Target, a CdiI C-terminal domain-containing protein from Dependentiae bacterium: MNKIYIEVIREEIVVFEGVPCARGKITIGDFDERFGIALEYWTLEDYKRQWRDGLERINTHDKSCFVTYVQDPEKSPFLNWWNLYKVGNKIIIRNQILFAHLYSNKIGDKRFTPNNCYDFLDERIMPEPDEPMPAEWIIDLE

Starting antibody Fv, numbered sequentially along each chain: VH: QVQLVQSGAEVKKPGSSVKVSCKASGGDFSRHFYSWVRQAPGQGLEWMGSINLKYEFTNYAQKFQGRVTITADESTSTAYMELSSLRSEDTAVYYCARDLEPLIVHWGQGTLVTVSS VL: DIQMTQSPSSVSASVGDRVTITCRASQGIFRPLNWYQQKPGKAPKLLIYAANKLLSGVPSRFSGSGSGTDFTLTISSLQPEDFATYYCQQLNSEFTFGQGTKVEIK

Here is the predicted structure of the unmutated complex.
């Protein structure tokens, strides 16, 4: 999928608001966005592996994700991720937040990992007709 | 088609409690995150707490810890907020809101609670 | 918990003006900051989530930016329907609102 990719653009660690960070970029067609890669909970290799696996996963599954921010659930109330939904011949992408208390109860004493993050994916929920649509990016598969 | 319909206005005495209801229609009640936000006359918005029904998790603002209780009844698709030990500064419009993490917030019409002697 | 301080508390502006509203967090937040518009007698309306993501149907003259402690809502060319009070909300810890910024007709 050469129209969707995510990469580390700077490995130099900078403390950003008390959090050691590297720098990443996500690209979706003509759109791109830079982000801080928080390194207190996941290693840089954890993020890179999850991104590779997440991109491959959409070839065989209807849902996937790229986790761009995660910390220890006891220290941070959320994670940030980009969720991918395969719908017909399109991939629809949303940038969403998952609150830590929502997933930490489900994983119990286990860690949130690059391997188990997909267990927390939900359906692409359509708002009711009188509700606003979230921002979405759409990639045609052909 | 999503509606959050709140209970009617209430007048309360200091030291008493109030319980505001928020009945949801449309969508799947149990898949949502419900927040309570109040607004005193001429003042800004103040988050009080939230409940996620899927994970049975409740989070309260520290300011209201010990005075606020947020609950829900899935059989009636209704969320509740109870505020105890009322004071005059608790006079406000109380809103419930629905959140689809965190993208969509549908607001109830608000419930005026007046606390007076 | 994280305190949110908005500035200015009010701004007097004309149609067509560029308006900038700032929120400052008492400690760094990494992203989940929302912006709301509220008109008198109405519930708030979400405009921007995750600091810089517009909901569909929100006019492109609205934009959000910032990270860490400093966040900005910009209205590039103020329209008559934009006179309202604007609130930021952080979702990093306790979902705290700023105190609001009222945008008024000059």
């Amino acid at each position: 999928m050469n129209k969707i990719y995510i990469e580390v653009i700077r490995e130099e660690i900078v403390v950003f608001e008390g959090v050691p960070c590297a720098r990443g970029k996500i690209t979706i067609g003509d759109f791109d966005e830079r982000f801080g890669i928080a390194l207190e909970y996941w290693t840089l290799e954890d993020y890179k592996r999850q991104w590779r696996d997440g991109l491959e996963r959409i070839n065989t599954h209807d849902k996937s994700c790229f986790v761009t921010y995660v910390q220890d659930p006891e220290k941070s109330p959320f994670l940030n991720w980009w969720n991918l939904y395969k719908v017909g011949n399109k991939i629809i992408i949303r940038n969403q937040i998952l609150f830590a208390h929502l997933y930490s109860n489900k994983i119990g004493d286990k860690r949130f990992t690059p391997n188990n993050c997909y267990d927390f994916l939900d359906e692409r929920i359509m708002p009711e007709p009188d509700e606003p649509m979230p921002a979405e990016w759409i990639i045609d598969l052909e | 088609q999503v509606q959050l319909v709140q209970s009617g206005a209430e007048v309360k005495k200091p030291g008493s409690s109030v319980k505001v209801s928020c009945k949801a229609s449309g969508g799947d009640f149990s898949r949502h995150f419900y927040s309570w936000v109040r607004q005193a006359p001429g003042q800004g918005l103040e988050w009080m707490g939230s409940i996620n029904l899927k994970y049975e998790f409740t989070n309260y603002a520290q300011k209201f810890q010990g005075r606020v209780t947020i609950t829900a009844d899935e059989s009636t698709s209704t969320a509740y907020m109870e505020l105890s030990s009322l004071r005059s500064e608790d006079t406000a419009v109380y809103y419930c809101a629905r959140d689809l993490e965190p993208l969509i917030v549908h607001w109830g019409q608000g419930t005026l609670v007046t606390v007076s002697s | 918990d994280i305190q949110m301080t908005q500035s200015p508390s009010s701004v007097s502006a004309s149609v067509g003006d560029r308006v900038t509203i700032t929120c400052r967090a008492s400690q760094g937040i990494f992203r989940p900051l929302n912006w709301y518009q509220q008109k008198p007698g109405k519930a708030p309306k979400l405009l921007i989530y995750a600091a810089n993501k517009l909901l569909s149907g929100v006019p492109s003259r609205f934009s959000g930016s910032g990270s860490g402690t400093d966040f900005t809502l910009t209205i590039s060319s103020l329209q008559p329907e934009d006179f309202a009070t604007y609130y930021c909300q952080q979702l990093n810890s306790e979902f705290t609102f700023g105190q609001g910024t009222k945008v008024e007709i000059k």

All structures and binding effects here are computed predictions, not measurements.

## Mutant 1: VL Phe30

For binding to the target, VL Phe30 to Thr is predicted to be detrimental. In the parent, here the starting design, this CDR-L1 ring packs against target Phe16, Cys21 and Tyr69. The mutant has no reliable pose, but a short, polar threonine probably cannot cover such a hydrophobic patch.

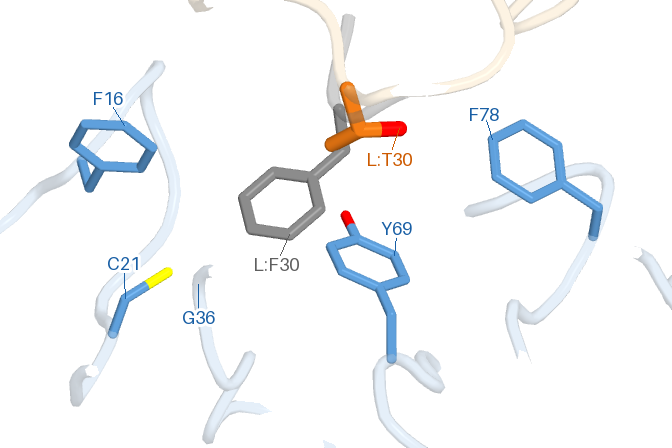
VL Phe30 to Thr near target Phe16, Cys21 and Tyr69, with the old side chain gray, the new one orange and target residues blue. In every panel, a dashed line is a polar contact in that particular model; the discussion ignores those that don't recur across predictions.

## Mutant 2: VL Asn92

In silico, VL Asn92 to Gly should leave affinity about the same. The CDR-L3 asparagine rests on target Phe78, whereas glycine only grazes target Pro77 and Phe99. Elsewhere, VL Ser56 stops packing on target Met133. The asparagine side chain seems to contribute little, and the parent stays.

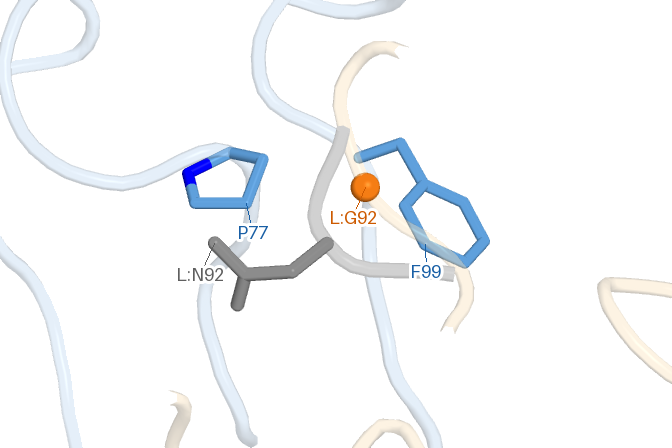
VL Asn92 to Gly beside target Pro77 and Phe99, with the parent laid onto the mutant's pose.

## Mutant 3: VL Phe95

With VL Phe95 to Met, predicted binding suffers. This CDR-L3 phenylalanine meets target Phe99, ring against ring, and the mutant cannot be placed with confidence. Methionine is hydrophobic too, so the loss may reflect shape: a flexible chain replaces a flat, rigid ring.

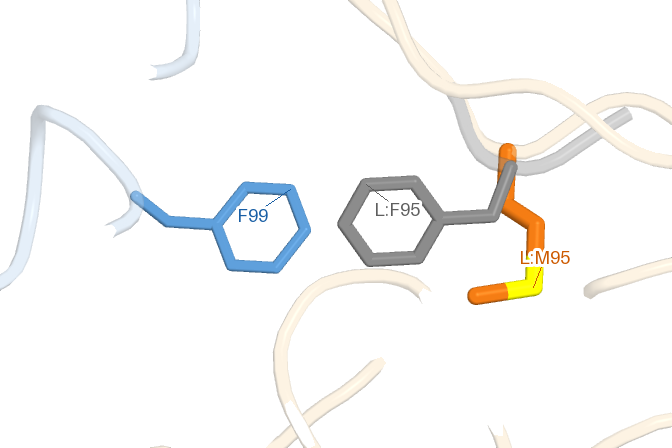
VL Phe95 to Met beside target Phe99, with the mutant laid onto the parent's pose.

## Mutant 4: VH Gly27 and VL Phe95

Given VH Gly27 to Leu and VL Phe95 to Trp, the model expects diminished binding. The CDR-H1 glycine only brushes target Glu128, an acidic neighbour with little to offer leucine. Tryptophan keeps a ring available for target Phe99, but a larger one. The mutant's pose is uncertain, and either mutation could be responsible.

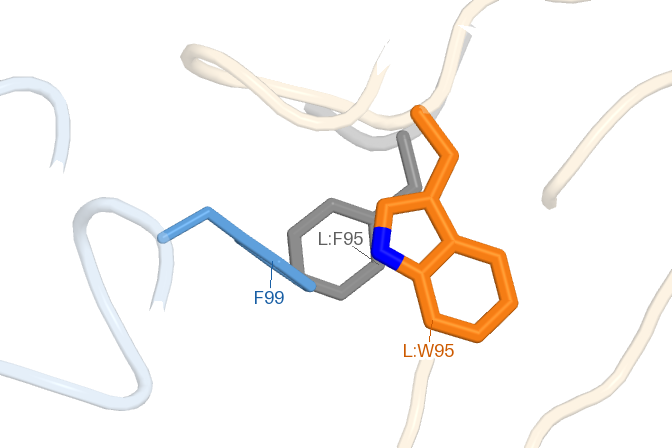
VL Phe95 to Trp beside target Phe99.

## Mutant 5: VH Leu100 and VL Tyr49

The modelled grip of the mutant carrying VH Leu100 to Asn and VL Tyr49 to Lys loosens. In the parent, the CDR-H3 leucine lightly touches target Ile125, while the framework tyrosine packs on target Ala135 and hydrogen-bonds to its backbone. No dependable pose emerges. Both mutations remove hydrophobic surface, a plausible cost that cannot be divided between them.

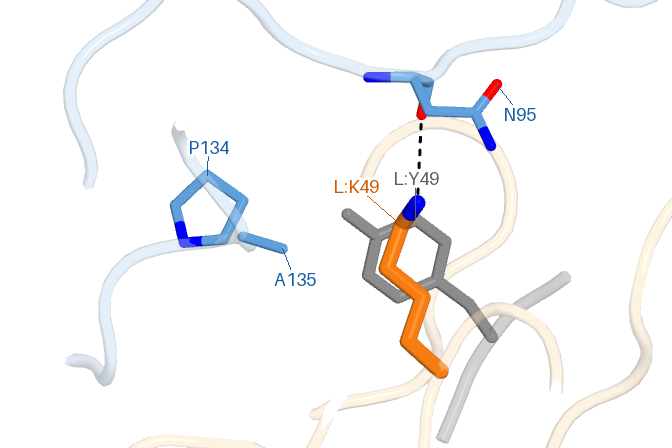
VL Tyr49 to Lys near target Asn95, Pro134 and Ala135.

## Mutant 6: VH Tyr55 and VL Asn52

For target binding, pairing VH Tyr55 to Leu with VL Asn52 to Leu is computed to be harmful. The CDR-H2 tyrosine lies against Leu102 and Lys106 in a helical part of the target, and the CDR-L2 asparagine just reaches target Glu33. Leucine has neither the ring's breadth nor the amide's ability to hydrogen-bond. Either could matter, and the mutant's placement is too doubtful to say more.

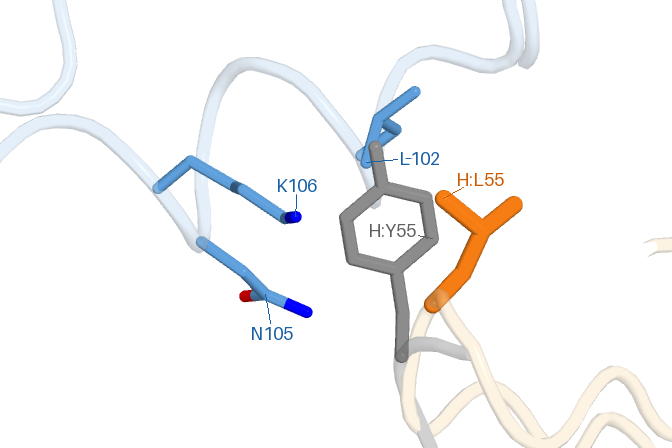
VH Tyr55 to Leu near target Leu102, Asn105 and Lys106.

## Mutant 7: VL Pro32

In silico, VL Pro32 to Arg should lower affinity. The proline, in CDR-L1, nestles against Phe78 and Ile97, both on target strands. The mutant finds no convincing pose, perhaps because a long, charged side chain is hard to accommodate on this nonpolar surface.

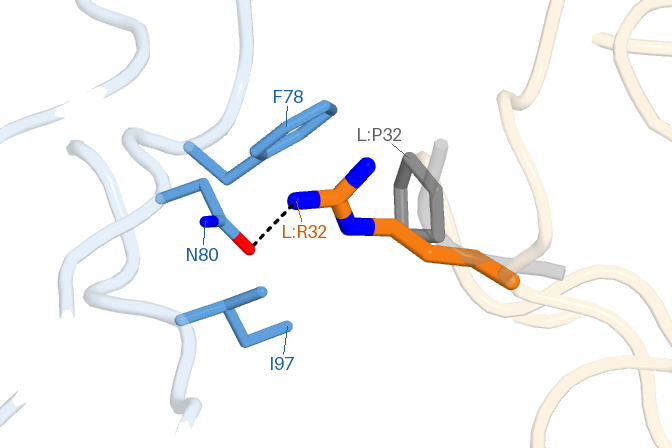
VL Pro32 to Arg near target Phe78, Asn80 and Ile97.

## Mutant 8: VL Phe30

As for VL Phe30 to Pro, binding is predicted to suffer. The ring that covers target Phe16, Cys21 and Tyr69 is again removed, and again the pose is unresolved. Proline is less polar than threonine but also small, so both results suggest that the patch needs a large hydrophobic side chain.

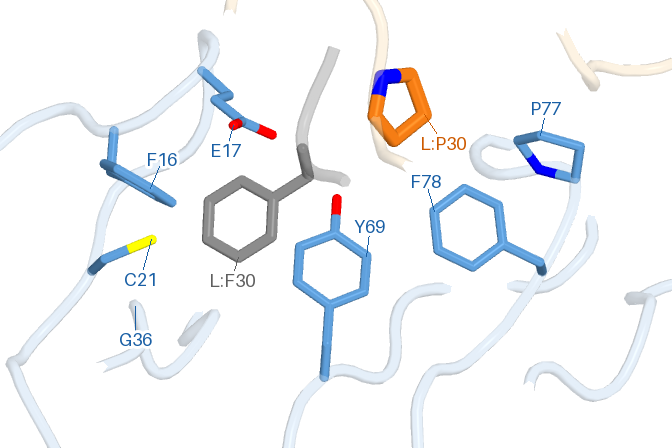
VL Phe30 to Pro near target Phe16, Cys21, Tyr69 and Phe78.

## Mutant 9: VL Pro32 and VL Ser56

Given VL Pro32 to Trp and VL Ser56 to Thr, the model would expect weaker binding. Tryptophan may be too bulky for the proline's place against target Phe78 and Ile97. The CDR-L2 serine packs on target Met133 and hydrogen-bonds to its backbone, a close fit that an added methyl could disturb. Neither idea can be confirmed from this double mutant, whose pose is unreliable.

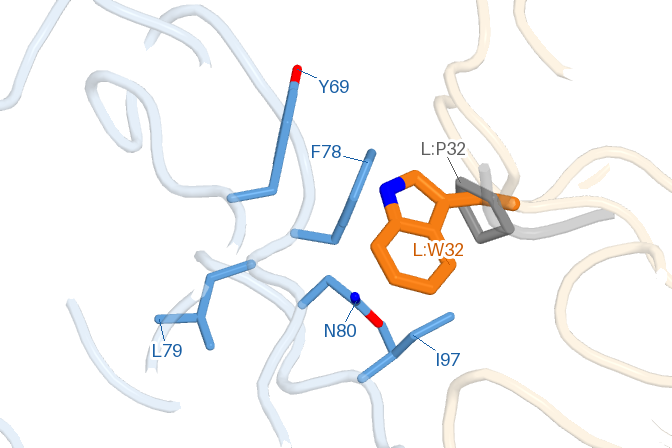
VL Pro32 to Trp near target Tyr69, Phe78 and Ile97, with the mutant laid onto the parent's pose.

## Mutant 10: VH Lys54 and VH Tyr55

With VH Lys54 to Ser and VH Tyr55 to Leu, the predicted grip on the target slackens. These CDR-H2 mutations remove a positive charge at the fringe of target Asp122 and the ring lying on target Leu102 and Lys106. No clear binding mode remains. Leucine at VH 55 has now appeared in two poorer mutants, which casts suspicion on it without isolating it.

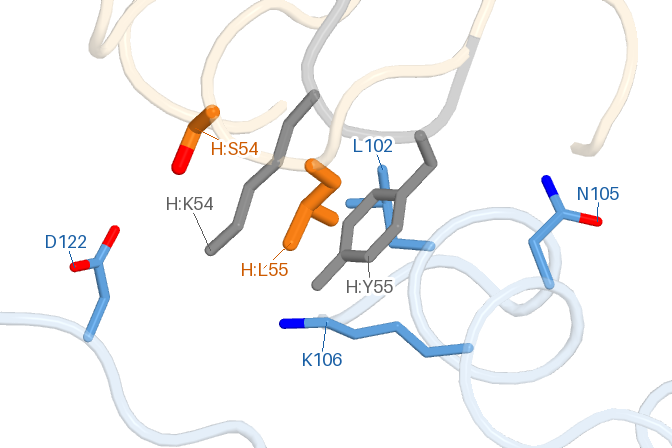
VH Lys54 to Ser and VH Tyr55 to Leu near target Leu102, Asn105, Lys106 and Asp122.

## Mutant 11: VL Pro32

For binding to the target, VL Pro32 to Met is predicted to be roughly neutral. Methionine keeps the proline's contacts with target Phe78 and Ile97 and also reaches target Phe99. However, VH Pro102 leaves target Ile97 and VL Asn92 leaves target Phe78, so gains and losses may cancel. A pliable, uncharged chain seems to fit where arginine does not. The parent is retained.

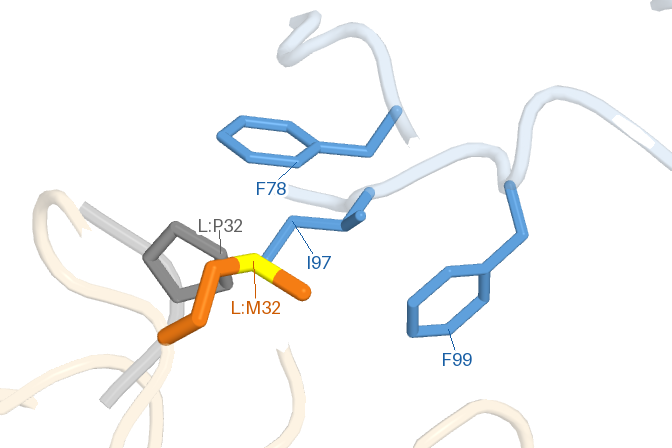
VL Pro32 to Met against target Phe78, Ile97 and Phe99.

## Mutant 12: VL Leu55

In silico, VL Leu55 to Tyr should reduce affinity. The CDR-L2 leucine sits on target Pro132, in the loop that neighbouring VL Ser56 holds by its backbone. A longer, rigid tyrosine might crowd that arrangement, though the mutant gives no trustworthy pose to check.

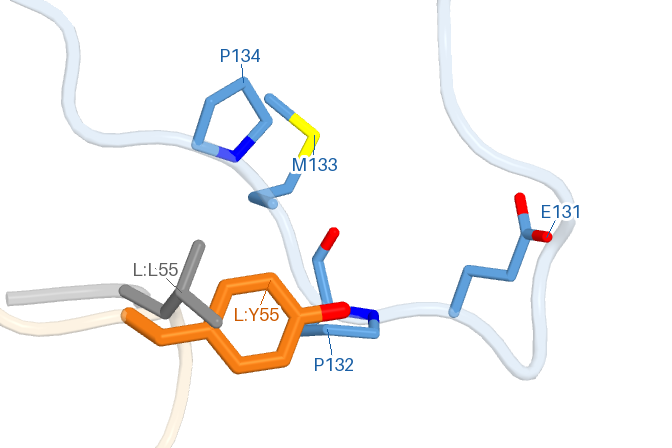
VL Leu55 to Tyr near target Glu131, Pro132, Met133 and Pro134, with the mutant laid onto the parent's pose.

## Mutant 13: VL Tyr49 and VL Phe95

On combining VL Tyr49 to Ile with VL Phe95 to Trp, computed binding declines. Isoleucine, though hydrophobic, lacks the hydroxyl for a hydrogen bond to the backbone of target Ala135, and tryptophan again enlarges the ring facing target Phe99. The complex is poorly defined, and the two effects cannot be separated.

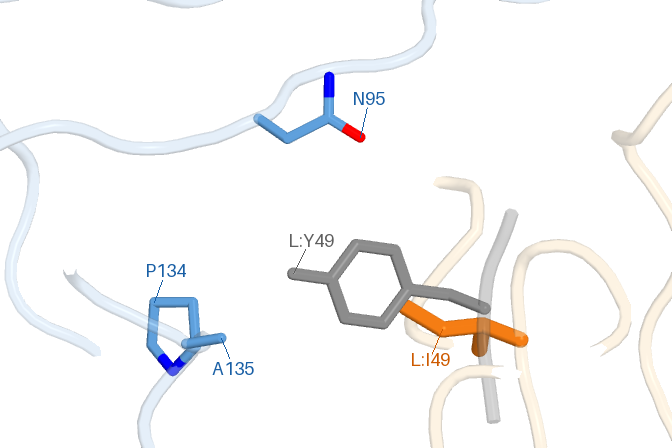
VL Tyr49 to Ile near target Asn95, Pro134 and Ala135.

## Mutant 14: VH His32

Given VH His32 to Tyr, the model expects improved binding. The CDR-H1 histidine has no consistent contact with the target, and tyrosine merely skims target Glu128. Meanwhile, packing is lost between VH Tyr55 and target Lys106, VH Pro102 and target Ile97, and VL Asn92 and target Phe78. These contacts do not explain the gain. This mutant becomes the parent.

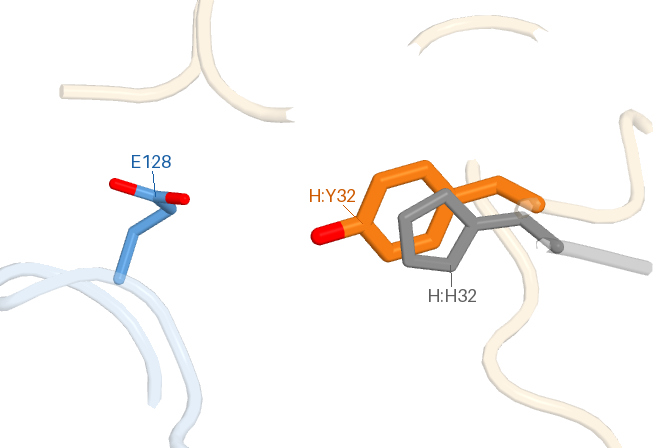
VH His32 to Tyr beside target Glu128.

## Mutant 15: VL Pro32 and VL Glu94

The grip of the mutant with VL Pro32 to Phe and VL Glu94 to Gly is predicted to loosen sharply, and its pose is uncertain. The proline still lies on target Phe78 and Ile97 in the parent, and a rigid ring may fit there less readily than methionine. The CDR-L3 glutamate makes no lasting target contact, but glycine could make its loop too mobile, so the ring cannot take sole blame.

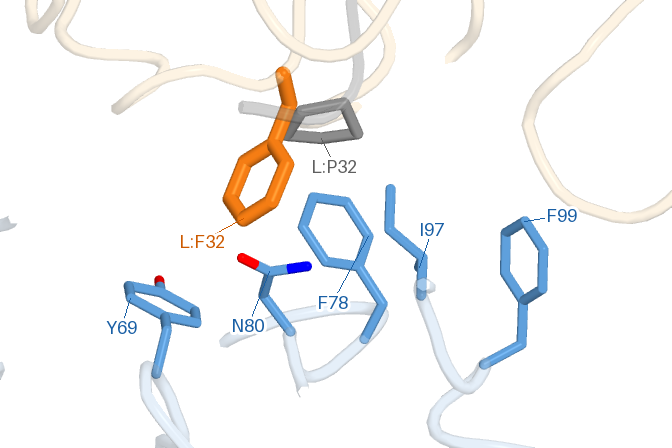
VL Pro32 to Phe near target Tyr69, Phe78, Ile97 and Phe99.

## Mutant 16: VH Tyr55 and VL Phe95

For target binding, VH Tyr55 to Lys together with VL Phe95 to Tyr is modelled as highly detrimental. Lysine puts a charge where the ring packs on target Leu102. VL Phe95 no longer touches the target steadily in this parent, so any cost of its added hydroxyl may be indirect, perhaps through packing within the Fv. The mutant has no settled pose, and neither mutation is tested alone.

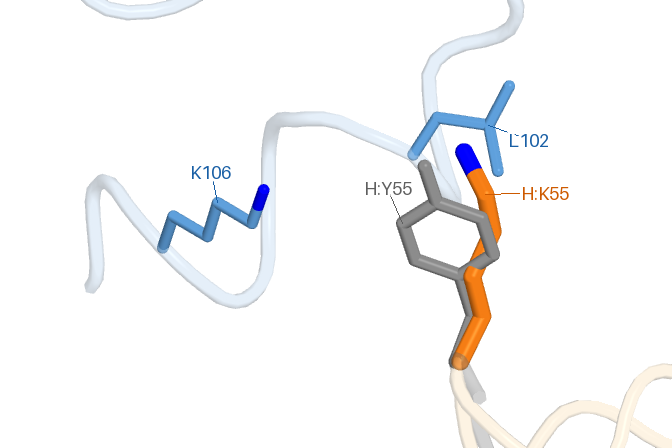
VH Tyr55 to Lys near target Leu102 and Lys106, with the mutant laid onto the parent's pose.

## Mutant 17: VH Phe33 and VL Asn92

In silico, VH Phe33 to Leu with VL Asn92 to Tyr should raise affinity. In CDR-H1, the phenylalanine packs on target His101 and Leu102, while leucine makes no stable contact. In CDR-L3, the asparagine rests only on target Pro77 in this parent, whereas tyrosine spans target Pro77 and Phe78. VL Lys53 also gains packing on target Trp82.

A ring suits a proline and phenylalanine surface, and glycine's neutral result is consistent with asparagine leaving that surface underused. Even so, the gain belongs to the pair, and both mutations are kept.

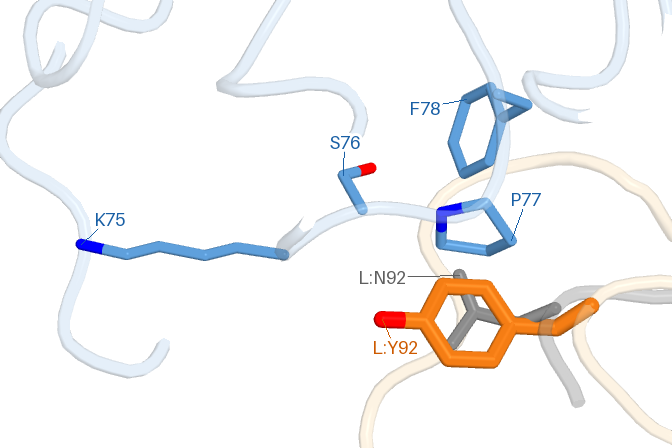
VL Asn92 to Tyr beside target Lys75, Ser76, Pro77 and Phe78.

## The final design and the target's preferences

The best design is mutant 17, carrying VH His32 to Tyr, VH Phe33 to Leu and VL Asn92 to Tyr. It is predicted to bind far better than the starting design, with moderate confidence in the modelled interface.

Final sequence: VH: QVQLVQSGAEVKKPGSSVKVSCKASGGDFSRYLYSWVRQAPGQGLEWMGSINLKYEFTNYAQKFQGRVTITADESTSTAYMELSSLRSEDTAVYYCARDLEPLIVHWGQGTLVTVSS VL: DIQMTQSPSSVSASVGDRVTITCRASQGIFRPLNWYQQKPGKAPKLLIYAANKLLSGVPSRFSGSGSGTDFTLTISSLQPEDFATYYCQQLYSEFTFGQGTKVEIK

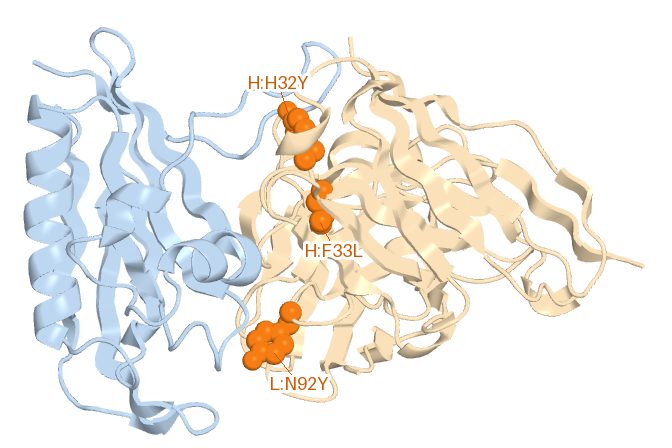
The whole final complex, with the target pale blue, the binder pale orange and the side chains that differ from the start as orange spheres.

The predictions favor hydrophobic cover for the target's strands. VL Phe30 lies on target Tyr69 and Phe78, VL Pro32 on target Phe78 and Ile97, and VL Tyr92 on target Pro77 and Phe78, while VH Pro102 and VL Leu91 meet target Phe99. Rings suit VL 30 and apparently VL 92, whereas VL 32 takes proline or methionine. On the helical side, VH Tyr55 and VH Phe57 pack on target Leu102 and His101, respectively. Tyrosine is preferred over histidine at VH 32, where it ends up against target Ile125.

Along the target loop from Pro132 to Ala135, the predictions favor keeping VL Leu55 for packing, and VL Tyr49 and VL Ser56 for hydrogen bonds to the backbone. The target's acidic residues are met by positive charges: VL Arg31 and VL Lys53 form salt bridges with target Glu33, VH Arg31 with target Asp122, and VH Arg98 with target Glu131. These pairings are seen in the model but untested by mutation.

The single mutants argue against small side chains at VL 30, arginine at VL 32, tyrosine at VL 55 and methionine at VL 95. Less firmly, since the evidence comes from double mutants, the predictions also disfavor rigid aromatics at VL 32, larger rings at VL 95, and giving up the tyrosines at VH 55 and VL 49.